User: The target is a HigA family addiction module antidote protein from Bacteroidota, possibly a single domain of it: MANVFDKEGNEFRTPIAFHPGEFLLEEVEERGLKKTDFAKSIGMLPGNLSELFKGKRNINARIAVKLEIALGISAEYWLGLQSVYDLTIAREMEQV

The starting binder is an antibody Fv: VH: EVTLKESGPALVKPTQTLTLTCTFSGFPLNDPVEKVGWIRQPPGKALEWLANILAEDSKVYNPSLKNRLTISKDTSKNQVVLTMTNMDPVDTATYYCARGIAFWFDVWGQGTMVTVSS VL: DIQMTQSPSSLSASVGDRVTITCLASEDRKIMVAWYQQKPGKAPKLLIYAADILESGVPSRFSGSGSGTDYTLTISSLQPEDFATYYCQQSRLDRLTFGGGTKVEIK

A model of the two together, with the target as the first chain:
């Protein structure tokens, strides 16, 4: 659930604006992968991967390709998730 | 304006291979999140997704049909081609091609009915 | 793959009624959900994507909601042109499945 604020600073949430990091975390846990080993496999510091899981870091094309190599899930899938998230947040901000 | 149109045979005999062509316009199929997909619908039944092809030539198939399907594209002709082997009467359906953005199909062709019978 | 169980399979309602259609995902996983309208003899039309965002040109009487396993499409005030079959669709890991459909008949 994404945190979006209106013009008065009140927080509201949209149940659909999931960050792609949540989808990635689910996949890593489903496969039983250790997070520190996974971070190495995609060339990320463990702290940066933790930020990604928490939605504090976004997926760019370079990371998406690394995820494709590591997981066998297309880079376009990860970029699609990011695009949907970014667009959802941008539209919610225009409404407030 | 984005459009897609399906073409191919209306009648196929059991065991034959079906080849369908989707001719599209209004988009160049060069955005990483753009795709062309194929969906079928048996008469009076639900929609069933078959396959997607993306701008970078990534291909994704319905796992239950993977061994029978091949999807390809020729962007110079604005065409996507679906091939389905070993057709059976249960494969009788309307076949749609559609433009996809990310995870859903926002523009659909009119569909083409394919009947599989002896 | 995740199956979407759509209910009811059909319904009849009067013009002006509030209509709710439900899709239940077979597993509580991170999925992307869309809703389509299909009129007889026509191709499906995208109504709602990302579970709750209206496609351009779709009347505001349509709305979507849900998360986890439970997803709904609501028509707040049914109109004669809303006679159609409605499908939900999930996507996970680049694979898609459709619900079985809900046929909406106008009394």
């Amino acid at each position: 659930m994404a945190n979006v604020f209106d013009k008065e600073g009140n927080e509201f949430r949209t149940p659909i604006a999931f960050h792609p990091g949540e989808f990635l975390l689910e996949e890593v846990e489903e496969r039983g992968l250790k997070k520190t080993d996974f971070a190495k496999s995609i060339g990320m510091l463990p702290g940066n991967l933790s930020e990604l899981f928490k939605g504090k870091r976004n997926i760019n094309a370079r990371i998406a390709v690394k995820l494709e190599i590591a997981l066998g899930i297309s880079a376009e899938y990860w970029l699609g998730l990011q695009s949907v998230y970014d667009l959802t947040i941008a539209r919610e901000m225009e409404q407030v | 304006e984005v459009t897609l149109k399906e073409s191919g045979p209306a009648l196929v005999k059991p065991t034959q291979t079906l080849t369908l062509t989707c001719t599209f316009s209004g988009f160049p199929l060069n955005d990483p999140v753009e795709k062309v997909g194929w969906i079928r619908q048996p008469p009076g039944k639900a929609l069933e997704w078959l396959a997607n092809i993306l701008a970078e030539d990534s291909k994704v198939y319905n796992p239950s049909l993977k061994n029978r399907l091949t999807i390809s594209k020729d962007t110079s002709k604005n065409q996507v081609v679906l091939t389905m082997t070993n057709m059976d009467p249960v494969d009788t359906a309307t076949y749609y091609c559609a433009r996809g953005i990310a995870f859903w199909f926002d523009v659909w062709g009119q569909g083409t009915m394919v009947t599989v019978s002896s | 793959d995740i199956q979407m169980t759509q209910s009811p399979s059909s319904l009849s309602a009067s013009v002006g009624d509030r209509v709710t259609i439900t899709c239940l995902a077979s597993e509580d996983r991170k999925i992307m959900v869309a809703w389509y309208q299909q009129k007889p003899g026509k191709a499906p039309k995208l109504l709602i994507y990302a579970a709750d965002i209206l496609e351009s040109g779709v009347p505001s009487r349509f709305s979507g909601s849900g998360s986890g396993t439970d997803y709904t499409l609501t028509i707040s005030s049914l109109q004669p042109e809303d006679f159609a079959t409605y499908y939900c669709q999930q996507s996970r890991l680049d694979r898609l499945t459709f619900g079985g459909g809900t046929k909406v008949e106008i009394k």

Where do they meet?

Advisor: VH sits against a largely hydrophobic helical stretch of the target, from Glu76 to Val84. VL shares that surface and also faces an acidic helix bearing target Glu22, Glu26, Glu27 and Glu30. Every structure and binding effect described here is computed rather than measured. Residues are numbered sequentially along each chain, and each design is compared with the parent sequence, meaning the best one so far.

User: What happens with VL p.Arg29Asn and p.Ala51Val?

Advisor: The design ranks worse and is dropped. VL Arg29 lies against target Glu26 and forms a salt bridge with Glu30, while VL Ala51 has no consistent partner. Losing a positive charge beside the acidic helix may hurt, but the variant cannot be placed reliably, and either mutation could be responsible.

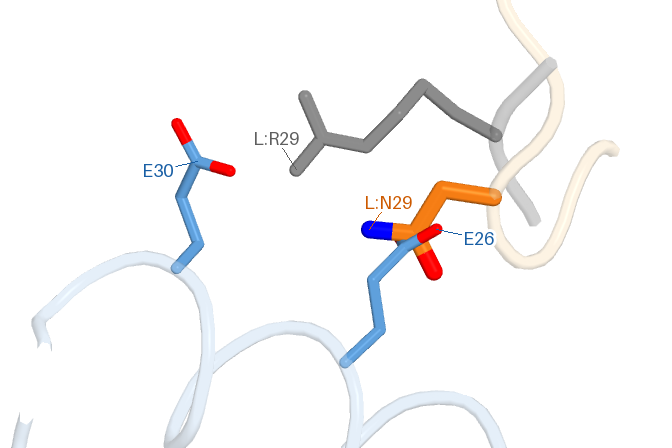
VL p.Arg29Asn is overlaid on the parent pose near target Glu26 and Glu30, with the old side chain gray, the new one orange and target residues blue. Throughout, dashed lines are the polar contacts of just the one model drawn; the text follows the consensus of the predictions, so the two can differ.

User: And VH p.Leu54Phe with p.Ala102Val?

Advisor: The modelled interaction gets stronger, and both mutations enter the parent sequence. In CDR-H2, Phe54 rests on target Glu76 as leucine does. In CDR-H3, Ala102 only grazes target Gly80 and Val84, whereas valine settles against Glu76 and Tyr77. Larger hydrophobic side chains may fill the interface better, though their separate contributions are unknown.

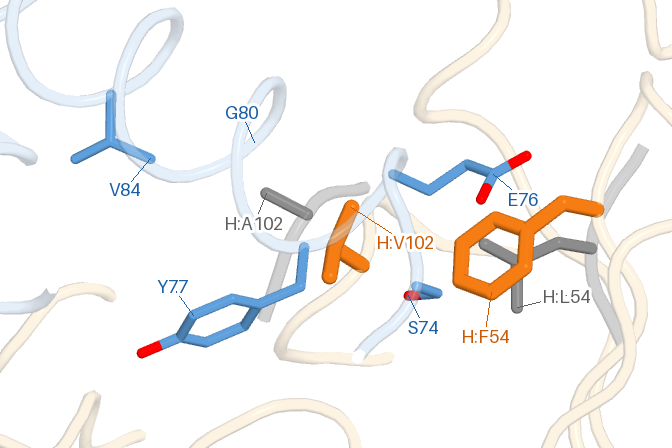
VH p.Leu54Phe and p.Ala102Val appear with target Glu76, Tyr77, Gly80 and Val84.

User: What does VL p.Asp52Trp do?

Advisor: Predicted affinity rises, so the mutation is carried forward. This CDR-L2 aspartate contacts target Ile16, while tryptophan merely brushes Pro15, Thr88 and Glu92. Removing a charge beside a hydrophobic residue could help, but the faint new contacts do not explain the gain.

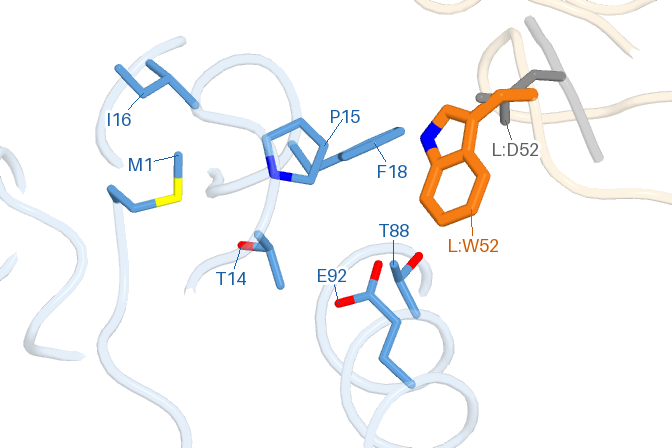
VL p.Asp52Trp is shown among target Pro15, Ile16, Thr88 and Glu92.

User: How does VH p.Ser58Phe fare?

Advisor: It scores far below the parent sequence and is discarded. The CDR-H2 serine skims target Ser74 and Glu76, and phenylalanine presses against Glu68 and Ser74. A bulky ring may suit this polar patch poorly, even though it makes closer contact.

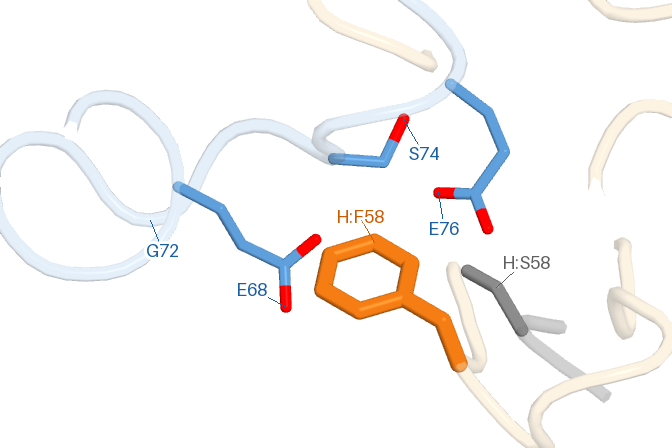
VH p.Ser58Phe is drawn with target Glu68, Ser74 and Glu76.

User: What about VL p.Trp52Ser plus p.Ile53Thr?

Advisor: The ranking is essentially unchanged, and the parent sequence stays. VL Ser52 lightly touches target Ile16 in place of tryptophan's glancing contacts, and VL Thr53 gives up isoleucine's contact with target Thr88. VL Met32 also leaves target Leu81, and VL Asp94 leaves target Ser74 and Tyr77. Why these losses cost so little is unclear.

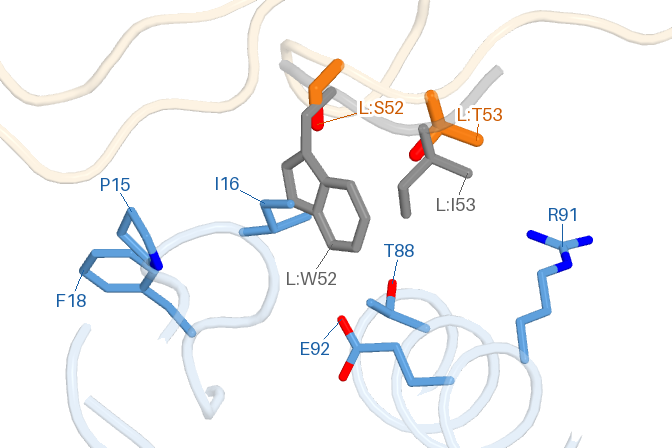
VL p.Trp52Ser and p.Ile53Thr appear with target Pro15, Ile16, Thr88 and Glu92.

User: What comes of VH p.Val33His and p.Phe103Val?

Advisor: Predicted affinity falls sharply, and neither is kept. In the parent sequence, VH Val33 covers target Leu79 and Gly80, and VH Phe103 spans target Tyr77, Gly80, Leu81 and Val84. The variant has no dependable binding geometry. A more polar residue at 33 and a smaller one at 103 could each disrupt this hydrophobic packing.

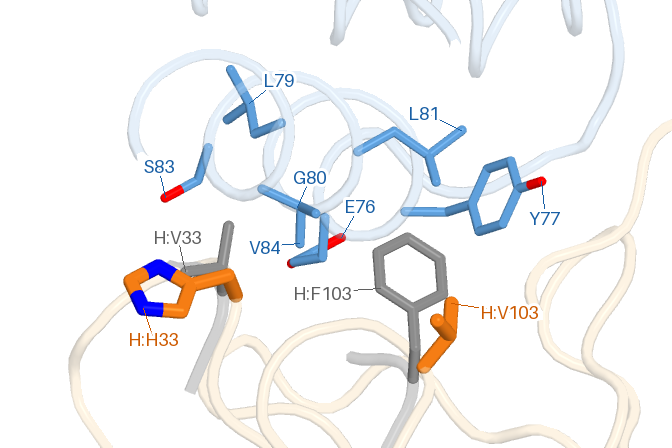
VH p.Val33His and p.Phe103Val are shown with target Tyr77, Leu79, Gly80, Leu81 and Val84.

User: And VH p.Ser58His together with VL p.Asp94Leu?

Advisor: This design scores below the parent sequence, which stands. In CDR-L3, Asp94 hydrogen-bonds to target Ser74 and leans on Tyr77. The variant docks differently, with VL Leu94 on target Phe23 and VH His58 on target Ile73 and Tyr77, away from serine's light contacts. Leucine's side chain cannot supply that hydrogen bond, but either mutation might drive the shift.

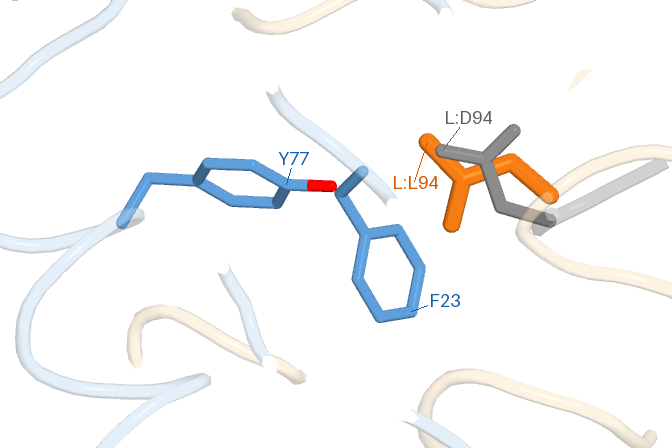
VL p.Asp94Leu appears with target Phe23 and Tyr77, the old binder overlaid on the new pose.

User: What happens with VL p.Trp52Ser and p.Leu93Asn?

Advisor: The design ranks far better and becomes the parent sequence. VL Leu93 offers only nonpolar contact with target Ile73 and Tyr77. Asparagine still touches Ile73, while adding a hydrogen bond to Glu27 and a backbone hydrogen bond with Tyr77. VL Ser52 nestles against target Ile16, replacing tryptophan's loose contacts. The new hydrogen bonds are a plausible cause, although no design tests Asn93 alone.

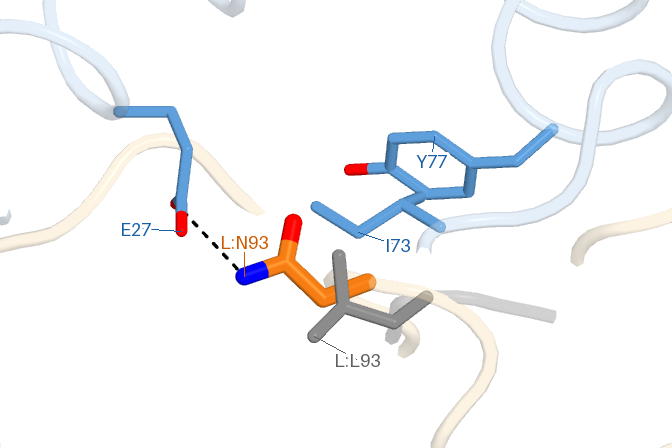
VL p.Leu93Asn is drawn with target Glu27, Ile73 and Tyr77.

User: What does VH p.Val33Leu do?

Advisor: Predicted affinity holds about level, so valine stays. Leucine preserves this CDR-H1 position's contacts with target Leu79 and Gly80 and also reaches Glu76, while VH Val102 trades target Tyr77 for Gly80. The extra bulk seems tolerated without benefit.

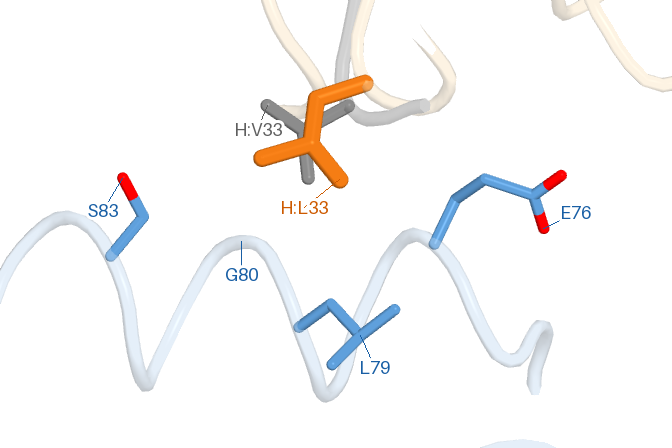
VH p.Val33Leu is shown beside target Glu76, Leu79 and Gly80.

User: And VH p.Val33Leu combined with p.Phe103Tyr?

Advisor: The modelled interaction gets weaker, and the pair is set aside. Leu33 is neutral alone and makes the same contacts here, which points to Tyr103. The tyrosine hydrogen-bonds to the target backbone at Tyr77 and Leu81 but loses Val84. VH Trp104 also loses Val84, and VH Val102 leaves target Glu76 and Tyr77. Accommodating the hydroxyl apparently costs packing along CDR-H3.

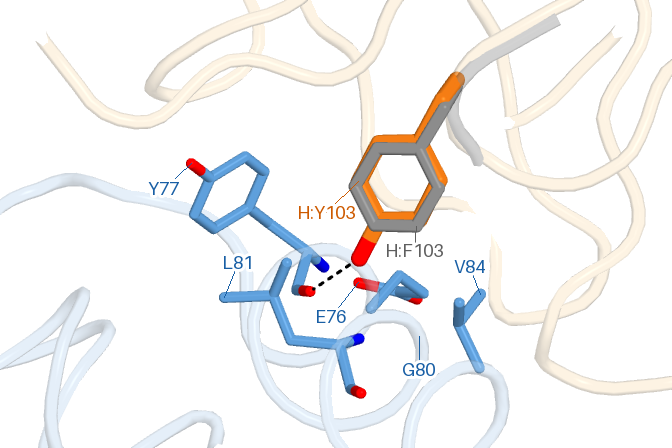
VH p.Phe103Tyr appears with target Tyr77, Gly80, Leu81 and Val84.

User: How about VH p.Phe103Leu with VL p.Asp94Asn?

Advisor: It ranks far worse, so neither is adopted. VH Leu103 reaches target Tyr77 and Leu81 but misses Gly80 and Val84, which the ring covers. VL Asn94 keeps a hydrogen bond to target Ser74 and contact with Tyr77, yet lacks aspartate's bond to the Ser74 backbone. Both losses may contribute.

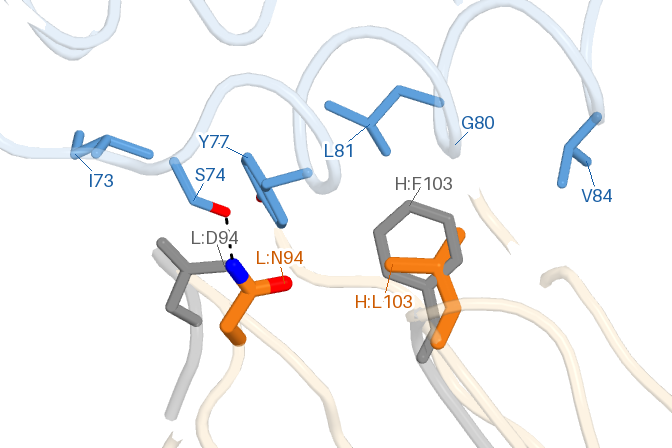
VH p.Phe103Leu and VL p.Asp94Asn are drawn with target Ser74, Tyr77, Gly80, Leu81 and Val84.

User: What is the effect of VL p.Ser52Thr?

Advisor: Predicted affinity falls steeply, and serine is retained. Threonine loses serine's contact with target Ile16, and CDR-L1 contacts rearrange. VL Arg29 lets go of target Glu26 and Glu30, while VL Lys30 swaps its backbone hydrogen bond to Glu26 for a salt bridge. Size alone is an unlikely cause, since tryptophan is tolerated here. Branching close to the backbone might be the difficulty.

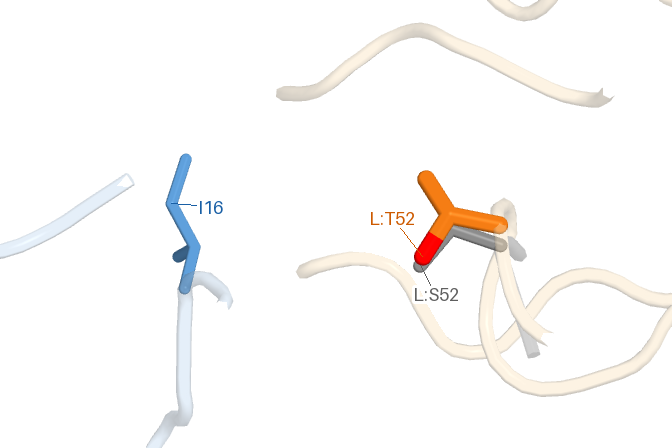
VL p.Ser52Thr is shown with target Ile16.

User: And VH p.Phe54Lys?

Advisor: The design scores far below the parent sequence and is rejected. Where phenylalanine rests on target Glu76, lysine forms a salt bridge with it and a hydrogen bond to Ser74. However, VH Val33 comes off target Leu79 and Gly80, VH Ser58 loses a hydrogen bond to Glu76, and VH Glu56 approaches that same negative charge. These costs seem to outweigh the new charge pair.

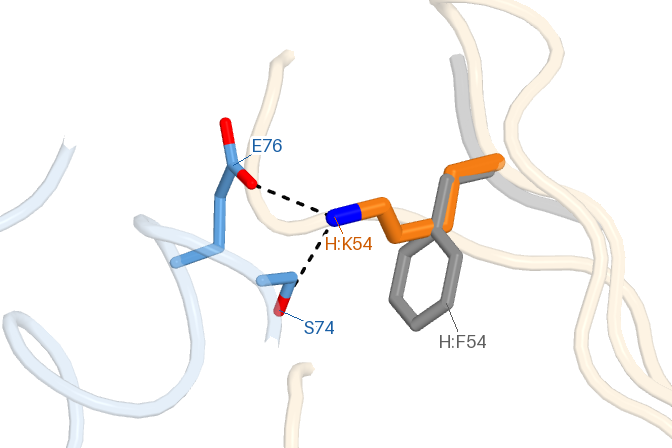
VH p.Phe54Lys appears with target Ser74 and Glu76, the old binder overlaid on the new pose.

User: How does VL p.Arg29Lys compare?

Advisor: It ranks about the same, and arginine stays. Lysine reproduces both the contact with target Glu26 and the salt bridge with Glu30, suggesting that either long, positive side chain serves here.

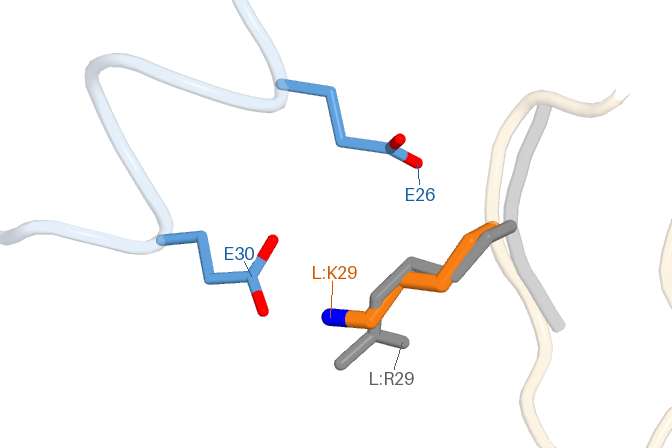
VL p.Arg29Lys is drawn beside target Glu26 and Glu30.

User: What about VH p.Trp104Leu?

Advisor: The modelled interaction gets much weaker, so tryptophan remains. Its ring lies against target Val84, whereas leucine finds no lasting contact. The large aromatic group probably supplies reach and may also support the shape of CDR-H3.

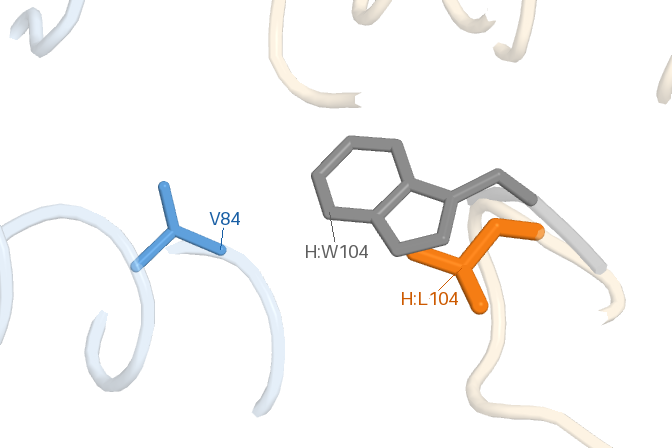
VH p.Trp104Leu is shown with target Val84.

User: What follows from VH p.Phe103His and VL p.Arg92Ser?

Advisor: The pair ranks far worse and is not kept. VL Arg92 forms salt bridges with target Glu26, Glu27 and Glu30, which serine cannot do. Histidine puts a more polar ring where VH Phe103 covers the target's hydrophobic patch. Either could hurt, but the variant's placement is too uncertain to assign new contacts.

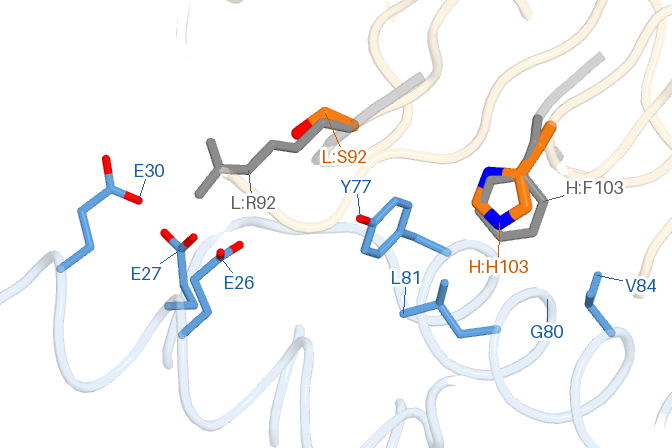
VH p.Phe103His and VL p.Arg92Ser are overlaid on the parent pose with target Glu26, Glu27, Glu30, Tyr77, Leu81 and Val84.

User: And VL p.Arg29Lys with p.Ile53Gln?

Advisor: Predicted affinity hardly moves, leaving the parent sequence in place. VL Lys29 again matches arginine's contacts with target Glu26 and Glu30. VL Ile53 only grazes target Thr88 in this background, and glutamine has no stable partner, so little appears to depend on that contact.

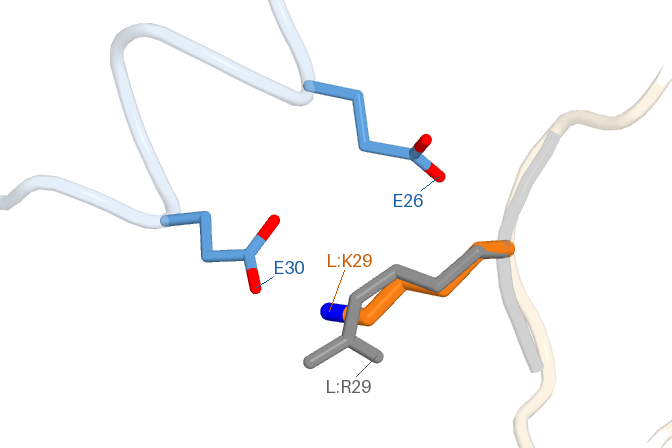
VL p.Arg29Lys appears with target Glu26 and Glu30.

User: Which design ranks best overall?

Advisor: It is the one carrying VH p.Leu54Phe and p.Ala102Val with VL p.Asp52Ser and p.Leu93Asn, relative to the start. It ranks far better than the starting Fv, and its interface is predicted with confidence.

Its sequence is: VH: EVTLKESGPALVKPTQTLTLTCTFSGFPLNDPVEKVGWIRQPPGKALEWLANIFAEDSKVYNPSLKNRLTISKDTSKNQVVLTMTNMDPVDTATYYCARGIVFWFDVWGQGTMVTVSS VL: DIQMTQSPSSLSASVGDRVTITCLASEDRKIMVAWYQQKPGKAPKLLIYAASILESGVPSRFSGSGSGTDYTLTISSLQPEDFATYYCQQSRNDRLTFGGGTKVEIK

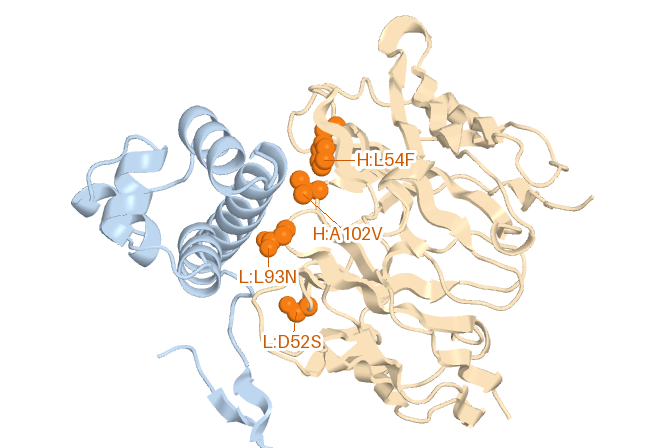
The whole complex shows the target in pale blue and the binder in pale orange, with side chains that differ from the start as orange spheres.

User: What does this target want from a binder?

Advisor: The predictions favor hydrophobic cover over the target helix from Glu76 to Val84. That means aromatic rings at VH Phe54, Phe103 and Trp104, valine at VH 102, and valine or leucine at VH 33.

Facing the acidic helix, they favor positive side chains: arginine or lysine at VL 29, alongside VL Lys30 and Arg92, whose individual importance is inferred from contacts. Between these patches, the best design uses VL Asn93 and Asp94 to hydrogen-bond with target Glu27, Tyr77 and Ser74. Serine suits VL 52 beside target Ile16, while VL 53 appears permissive.

The predictions argue against threonine at VL 52, lysine at VH 54, phenylalanine at VH 58 and leucine at VH 104. Every design that replaces VH Phe103 or VL Asp94 also ranks worse, though each carries another mutation. An added hydrogen bond or salt bridge seems a poor trade here when it displaces hydrophobic packing.